Mutating a minibinder against a thiamine-binding protein domain

This site asked a binder to cover exposed hydrophobic side chains while accommodating charged groups right beside them, which are costly to pull out of water without a partner. The target was a thiamine-binding protein domain-containing protein from the Terrabacteria group. Its loops presented a proline and two phenylalanines next to strands bearing glutamates and arginines. None of these binders was made or assayed, so all structures and outcomes are predictions.

Target sequence: MGLLSRPQTGGLRGNRTVVNTCRVEFVIEPFSDGQPGAHVLAGISAIEAQGLMVAMGPFGSVVEGPTEAVSDAISSMVKSAMADGANRVLVEVTTAP

Starting minibinder, 88 residues: SLLRELLDLIDELAGYWSPLFVETIKELAREAAERDPEMLREIVEDFREFRRIVRAGDEEAIAEGIRALRREMKSHYEEFQRALAAEQ

Computed backbone of the complex, before any changes:
């Protein structure tokens, strides 16, 4: 039965909790002189291929979105970055309010 | 001034990070000079330490220094943001 969902407030069974969102900040190493290397571009491209937008932040690259989609994209990013020569990937995941 | 020394030091070492990182830390330094002089001193010491590591010339130590400085600046940035929020 597809009826395991809880009701939402409002008209059509009310509001239900929308899919949780998260923010991921990540860094792909080795470092290059302030320029992204091939391994970094491969990791970013893997995320963008999932339909998510990657923004440059001061302390790393940032992707935000539905937690399931972002989680899948991060998995692809790690695989692609490591395949292209990354030796370290740092990831910080936080919930959005 | 200490702020001017820090801004010059950041410019000397700017090639190790993105322009956005550099711009963000300069803004943090200016805010700290006004609101949290102790943090300004900590940031100066962090950059002086990194300059010492760069001058020693060990590539692996420099890579570690880049990571360490990024962590330290992120920590200072977050501390400053929390302090601003507490003033609200």
């Amino acid at each position: 039965m597809g009826l395991l969902s809880r009701p939402q407030t409002g008209g059509l069974r009310g509001n239900r909790t929308v899919v949780n969102t998260c923010r991921v900040e990540f860094v792909i190493e080795p470092f290059s002189d302030g320029q992204p290397g091939a391994h970094v571009l491969a990791g970013i491209s893997a995320i963008e291929a999932q339909g998510l937008m990657v923004a440059m932040g001061p302390f790393g690259s940032v992707v935000e979105g539905p937690t399931e989609a972002v989680s899948d994209a991060i998995s692809s990013m790690v695989k692609s970055a490591m395949a292209d020569g990354a030796n370290r990937v740092l990831v910080e995941v936080t919930t959005a309010p | 001034s200490l702020l001017r020394e820090l801004l010059d030091l950041i410019d000397e070492l700017a090639g190790y990070w993105s322009p956005l990182f550099v711009e963000t830390i300069k803004e943090l330094a200016r805010e700290a000079a006004e609101r949290d002089p102790e943090m300004l001193r900590e940031i100066v010491e962090d950059f002086r330490e990194f300059r010492r590591i760069v001058r020693a010339g060990d590539e692996e130590a420099i890579a570690e220094g880049i990571r360490a400085l990024r962590r330290e600046m992120k920590s200072h940035y977050e501390e400053f943001q929390r302090a601003l929020a507490a003033e609200q």

In the starting model, Leu20, Phe21, Thr24 and Ile25 on binder helix 2 covered the target's Gly57, Pro58 and Phe59. From helix 4, Arg70, Lys74 and Tyr77 also met target Phe59. Binder Arg67 formed a salt bridge with target Glu29, and Lys74 with target Glu25 and Glu92. Each design was built on the running best and compared with it, and only improvements were carried forward.

F21L+A63S+R67K was predicted to be strongly affinity-reducing. Binder Phe21 had rested against target Pro58 and Phe59, Arg67 had paired with target Glu29, and Ala63 had lacked a stable contact. The variant could not be placed reliably on the target, so its contacts offered no explanation.

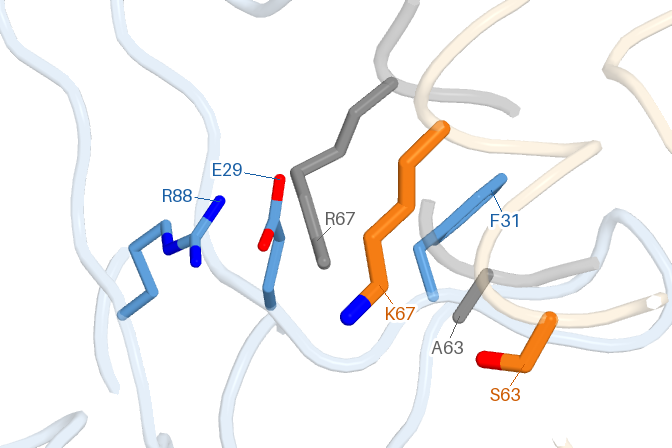
R67K and A63S near target Glu29, Phe31 and Arg88, with old side chains in gray, new ones in orange and target residues in blue. These views use one predicted model apiece and draw its polar contacts as dashes; the text counts only contacts that most of the models share.

A14S+L40I+R70M was computed to be roughly binding-neutral and was not kept. Binder positions 14 and 40 stayed out of the interface. Met70 retained the arginine's contact with target Phe59 but not with Val27, suggesting that an uncharged chain could serve here.

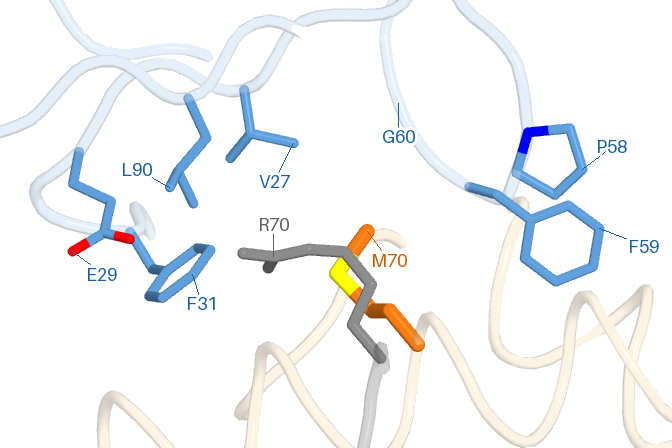
R70M among target Val27, Glu29, Phe31 and Phe59.

The predicted effect of G15Q+Y16T+K74F on binding was strongly negative, and no dependable bound arrangement emerged. Binder Gly15 had only grazed target Asp33, and Tyr16 had no regular partner. Phenylalanine cannot replace Lys74's salt bridges to target Glu25 and Glu92, a plausible cost, though that mutation was not tried alone.

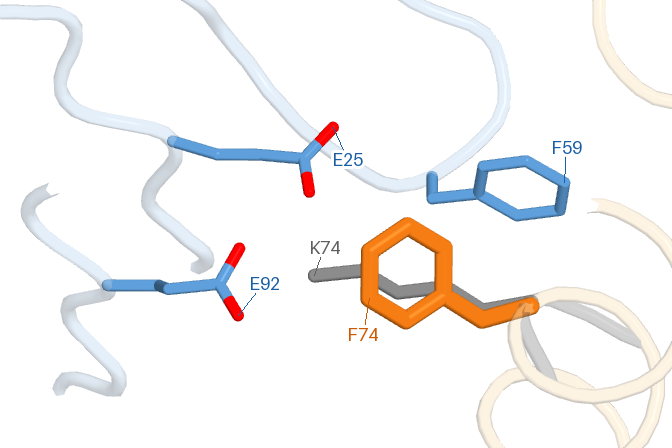
K74F laid onto the earlier design's pose, with target Glu25, Phe59 and Glu92.

Modelled with the target, W17Q+S18N+R70M seemed a stronger binder and became the running best. In the binder's loop, Asn18 hydrogen-bonded to the backbone of target Pro58, where serine had made no lasting contact. Position 17 remained unengaged, and Met70 again lay against target Phe59. The longer reach of the asparagine amide may have helped, but the gain belonged to the combination.

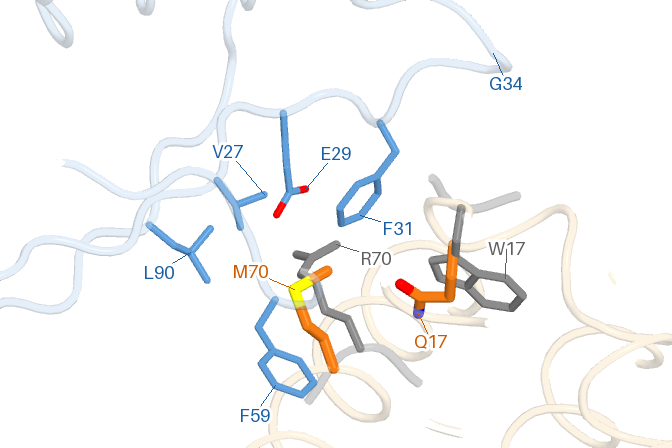
R70M and W17Q with target Val27, Glu29, Phe31 and Phe59.

I25N+A63L+M73V came out as sharply affinity-reducing in the prediction, with no trustworthy placement. Binder Ile25 had pressed against target Phe59, while Ala63 and Met73 had only brushed target Phe31 and Phe59, respectively. A polar amide at position 25 may have suited the aromatic ring poorly, although the other mutations could also have mattered.

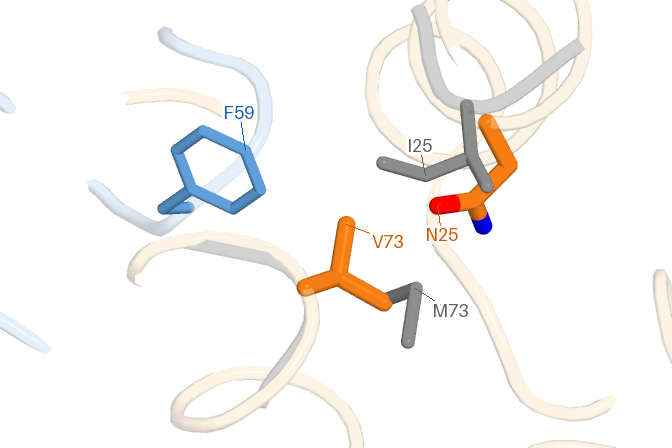
M73V and I25N overlaid on the earlier design's pose beside target Phe59.

I25L was a predicted loss for binding. Both isomers contacted target Phe59, so the contacts did not explain the result. Moving the branch one carbon outward may have worsened the fit, even with size and hydrophobicity preserved.

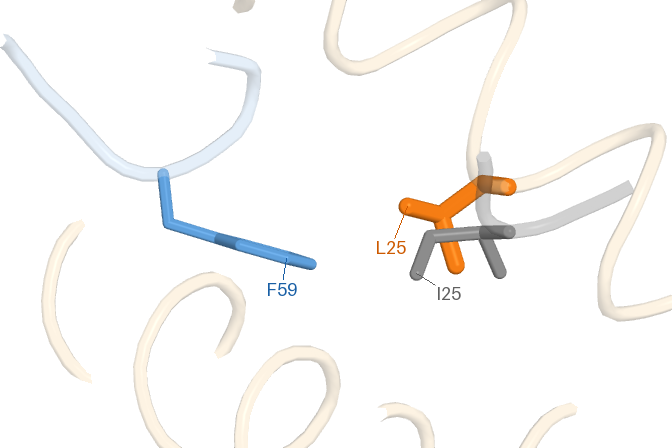
I25L next to target Phe59.

The computed effect of R67L on binding was negative. Leucine still touched target Glu29 and Phe31, but lost the salt bridge to Glu29 and the packing against target Arg88 and Leu90. Arginine's charge and reach were apparently worth more than any repulsion from nearby Arg88.

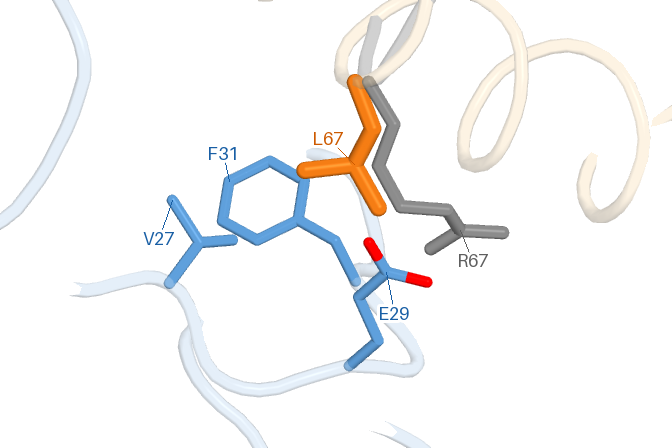
R67L with target Val27, Glu29 and Phe31, the old binder laid onto the new pose.

The L20I+E34G+E78R variant appeared to bind more strongly in the model and became the running best. Binder Ile20 added target Met56 to the Gly57 and Pro58 contacts that leucine had made. Arg78 formed a salt bridge with target Glu92, which glutamate could not do, while binder position 34 stayed off the interface. Broader packing and better charge matching were both plausible contributors.

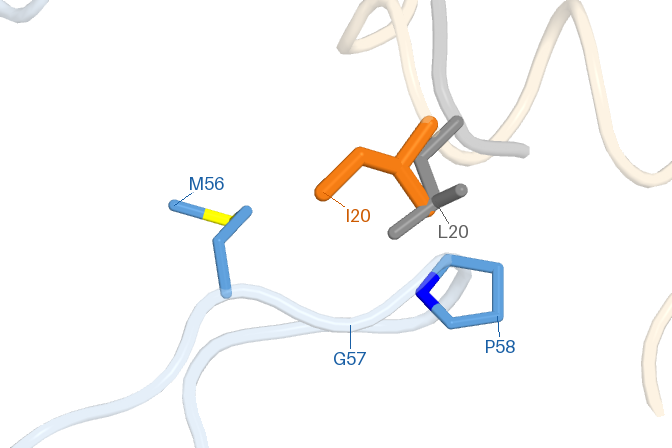
L20I against target Met56, Gly57 and Pro58.

The prediction for F21E was a large reduction in affinity. Glutamate stayed against target Phe59 but lost Pro58, and the binder shifted, pulling its Ile20 off target Gly57 and Pro58. Aromatic rings stack well against proline and phenylalanine, and a carboxylate that prefers water was probably a poor substitute.

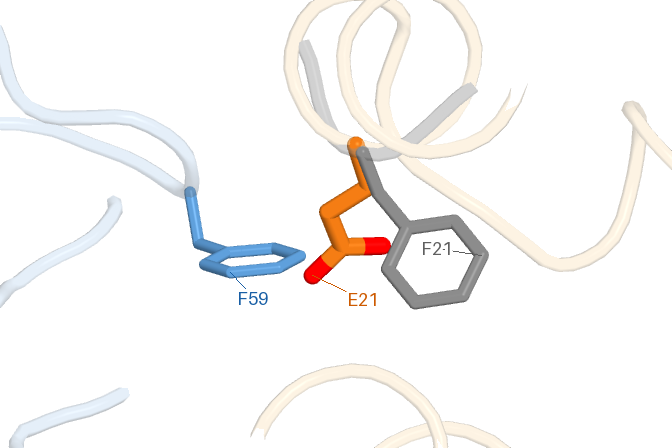
F21E beside target Phe59, with the old binder superimposed on the new pose.

I20M+R67D+R78H was a large computed loss for binding. Binder Met20 kept isoleucine's partners, but Asp67 put a negative charge beside target Glu29 in place of a salt bridge, and His78 lost the pairing with target Glu92. Although binder Arg71 picked up Glu29, poorer charge matching was a likely explanation.

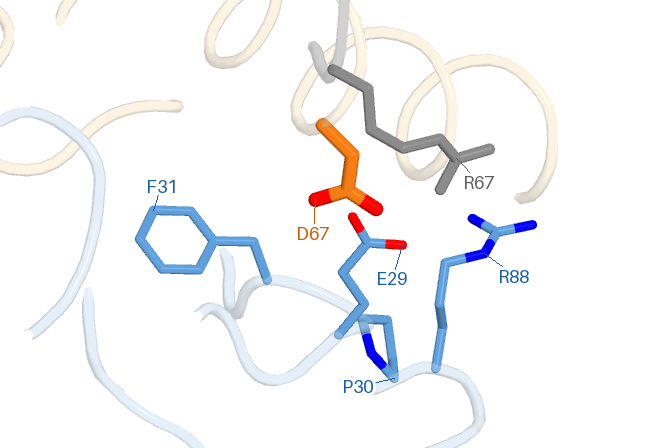
R67D near target Glu29, Pro30, Phe31 and Arg88.

The modelled effect of F21S on binding was strongly negative. Serine touched target Pro58 and made a backbone-to-backbone hydrogen bond with it, but lost target Phe59. The binder shifted, and its Ile20 left target Met56 and Gly57. Since an uncharged replacement also fared badly, the missing ring itself seemed to matter.

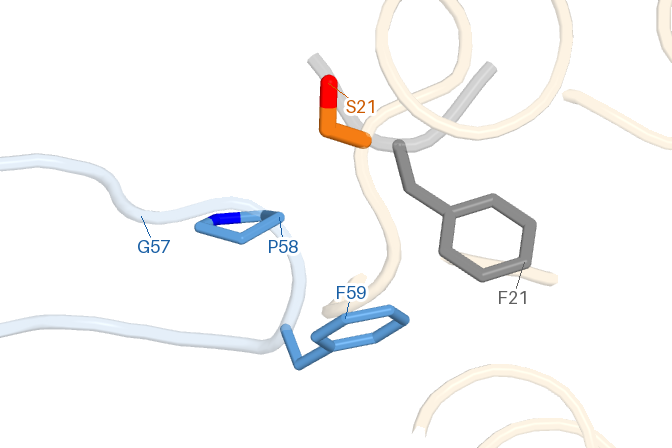
F21S with target Gly57, Pro58 and Phe59.

In the modelled complex, I20T+F21I+A63L looked like a much weaker binder. Thr20 kept only target Met56, Ile21 kept only target Phe59, and Leu63 lost alanine's contact with target Phe31. The binder moved, perhaps because neither position 20 nor 21 still held target Pro58.

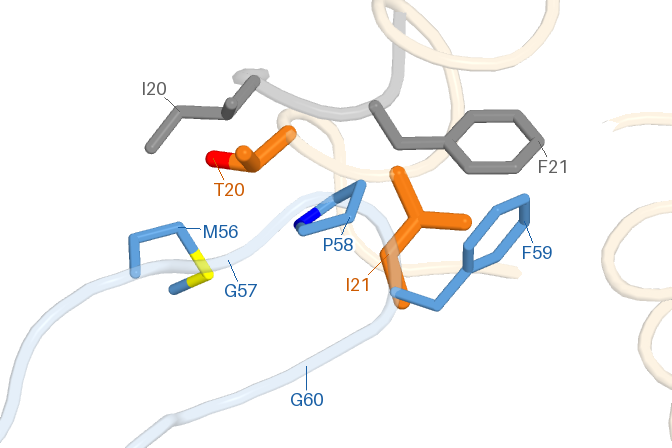
I20T and F21I along target Met56, Gly57, Pro58 and Phe59.

I66R was predicted to be affinity-enhancing and became the running best. Arginine preserved isoleucine's contact with target Phe31 and added a salt bridge to target Glu29, alongside the one from binder Arg67. A hydrocarbon stem with a charged tip seemed well suited to this boundary between aromatic and acidic surface. Elsewhere, binder Asn18 regained a hydrogen bond to the target's Pro58 backbone that had lapsed with L20I+E34G+E78R.

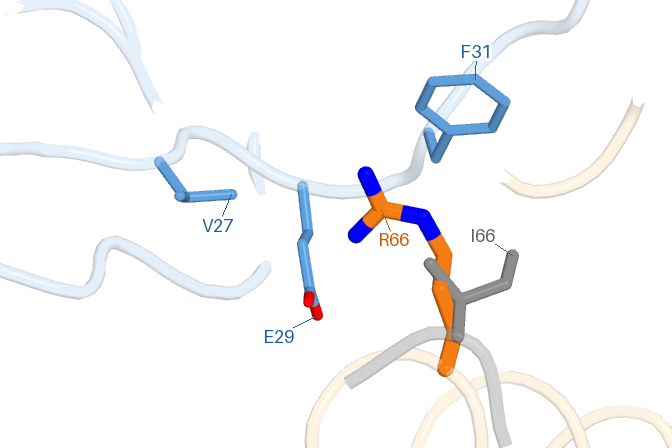
I66R beside target Val27, Glu29 and Phe31.

N18S+R66A+M70R was a large predicted loss for binding. Ser18 lost the hydrogen bond to target Pro58, and Ala66 reached neither target Glu29 nor Phe31. Arg70 paired with Glu29 but gave up methionine's packing against target Phe59. A replacement salt bridge was apparently not enough to offset these losses.

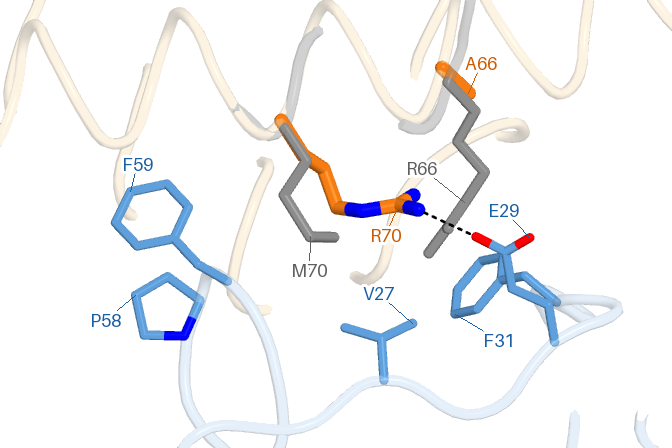
M70R and R66A with target Glu29, Phe31 and Phe59.

The effect of I20D+A33V+K74R on computed binding was negative. Asp20 kept target Pro58 but lost Met56 and Gly57, and binder position 33 remained out of contact. Arg74 retained target Glu25 and Phe59 without lysine's bridge to Glu92. Either loss could have mattered, despite a new bridge from binder Arg78 to target Glu25.

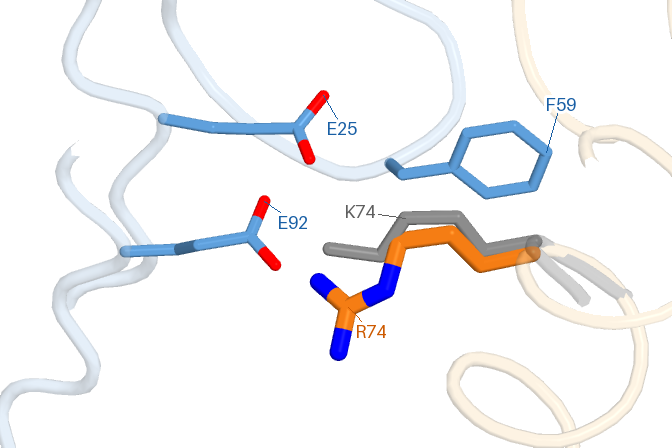
K74R among target Glu25, Phe59 and Glu92.

N18I+F21L+M73I seemed a much weaker binder when modelled on the target. Ile18 exchanged the backbone hydrogen bond for contact with target Phe31. Leu21 still met target Pro58 and Phe59, and Ile73 engaged Phe59 more fully than methionine had. However, binder Ile20 came away from target Met56, Gly57 and Pro58, suggesting that the added hydrophobic contacts came at the expense of how helix 2 sat.

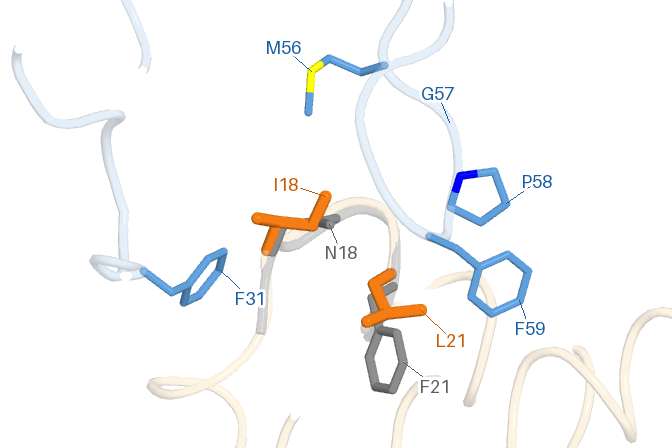
F21L and N18I near target Phe31, Met56, Pro58 and Phe59.

Q17F was computed to be affinity-reducing. Like glutamine, the ring only skimmed target Phe31, while binder Asn18 lost its hydrogen bond to target Pro58 and Arg66 its bridge to target Glu29. The cost therefore seemed indirect, with no new packing to repay it.

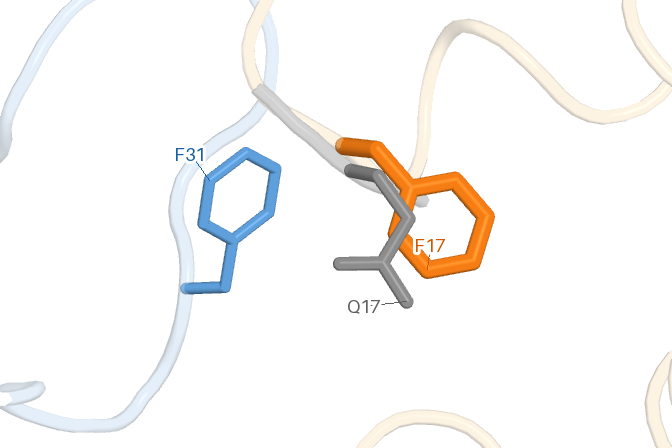
Q17F beside target Phe31.

Y16S+Q17R+E60V was a heavy loss for predicted binding. Arg17 gained packing against target Phe31 and a salt bridge to target Asp33, Ser16 lost tyrosine's faint touch on Phe31, and binder position 60 stayed unengaged. The binder shifted, separating its Arg66 from target Glu29 and its Arg67 from target Leu90, which may have outweighed the new contacts.

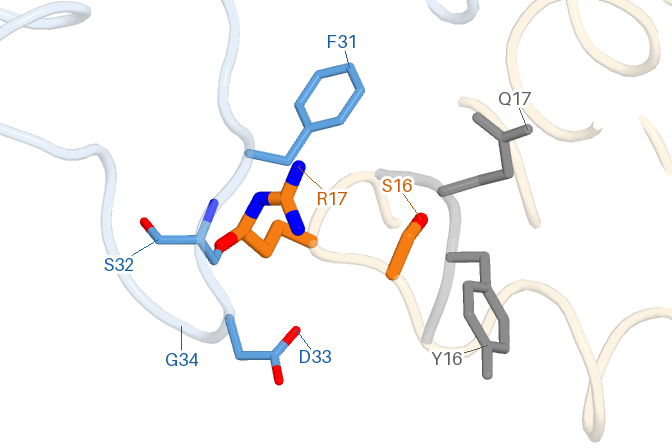
Q17R and Y16S near target Phe31 and Asp33, with the old binder laid onto the new pose.

The predicted effect of Q17Y+N18Q+K74R on binding was strongly negative. Tyr17 found no stable partner, and Gln18 lost the hydrogen bond to target Pro58, only grazing Met56 and Gly57. Binder Ile20 lost target Met56, and Arg66 its bridge to target Glu29. Arg74 kept all of lysine's partners this time, hinting at trouble in the binder's loop, though no mutation was isolated.

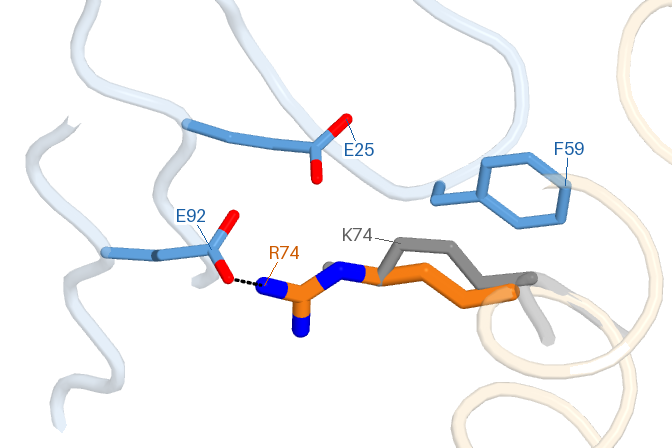
K74R with target Glu25, Phe59 and Glu92.

The overall best design carried W17Q+S18N+L20I+E34G+I66R+R70M+E78R. It was predicted to bind far better than the start, and its interface was modelled with confidence.

Final sequence: SLLRELLDLIDELAGYQNPIFVETIKELAREAAGRDPEMLREIVEDFREFRRIVRAGDEEAIAEGRRALMREMKSHYREFQRALAAEQ

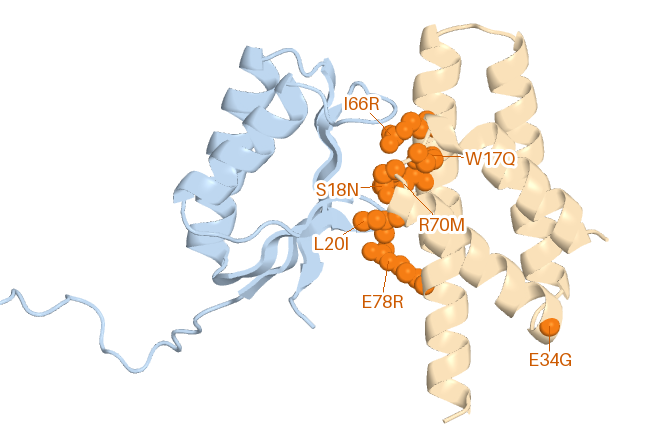
The whole final complex, with the target in pale blue, the binder in pale orange and side chains that differ from the start as orange spheres.

For this target, the predictions favored a closely fitted, largely hydrophobic cover over its Met56 to Phe59 stretch. On the binder, that meant an aromatic ring at 21 and isoleucines at 20 and 25, supported by Thr24, Met70 and Tyr77, with Asn18 offering an amide to the target backbone. Beside that patch they favored long, positively charged binder side chains: Arg66 and Arg67 for target Glu29, Lys74 for target Glu25 and Glu92, and Arg78 for Glu92. The evidence was cleanest for binder Phe21, Ile25, Arg66 and Arg67, where single mutations isolated the effect.

The predictions disfavored small polar or acidic replacements for Phe21, even a change of branching at Ile25, and removal of the positive charges facing the target's glutamates. They also argued against adding contacts from binder loop positions 17 and 18 when the existing packing, hydrogen bond or salt bridges were lost in exchange.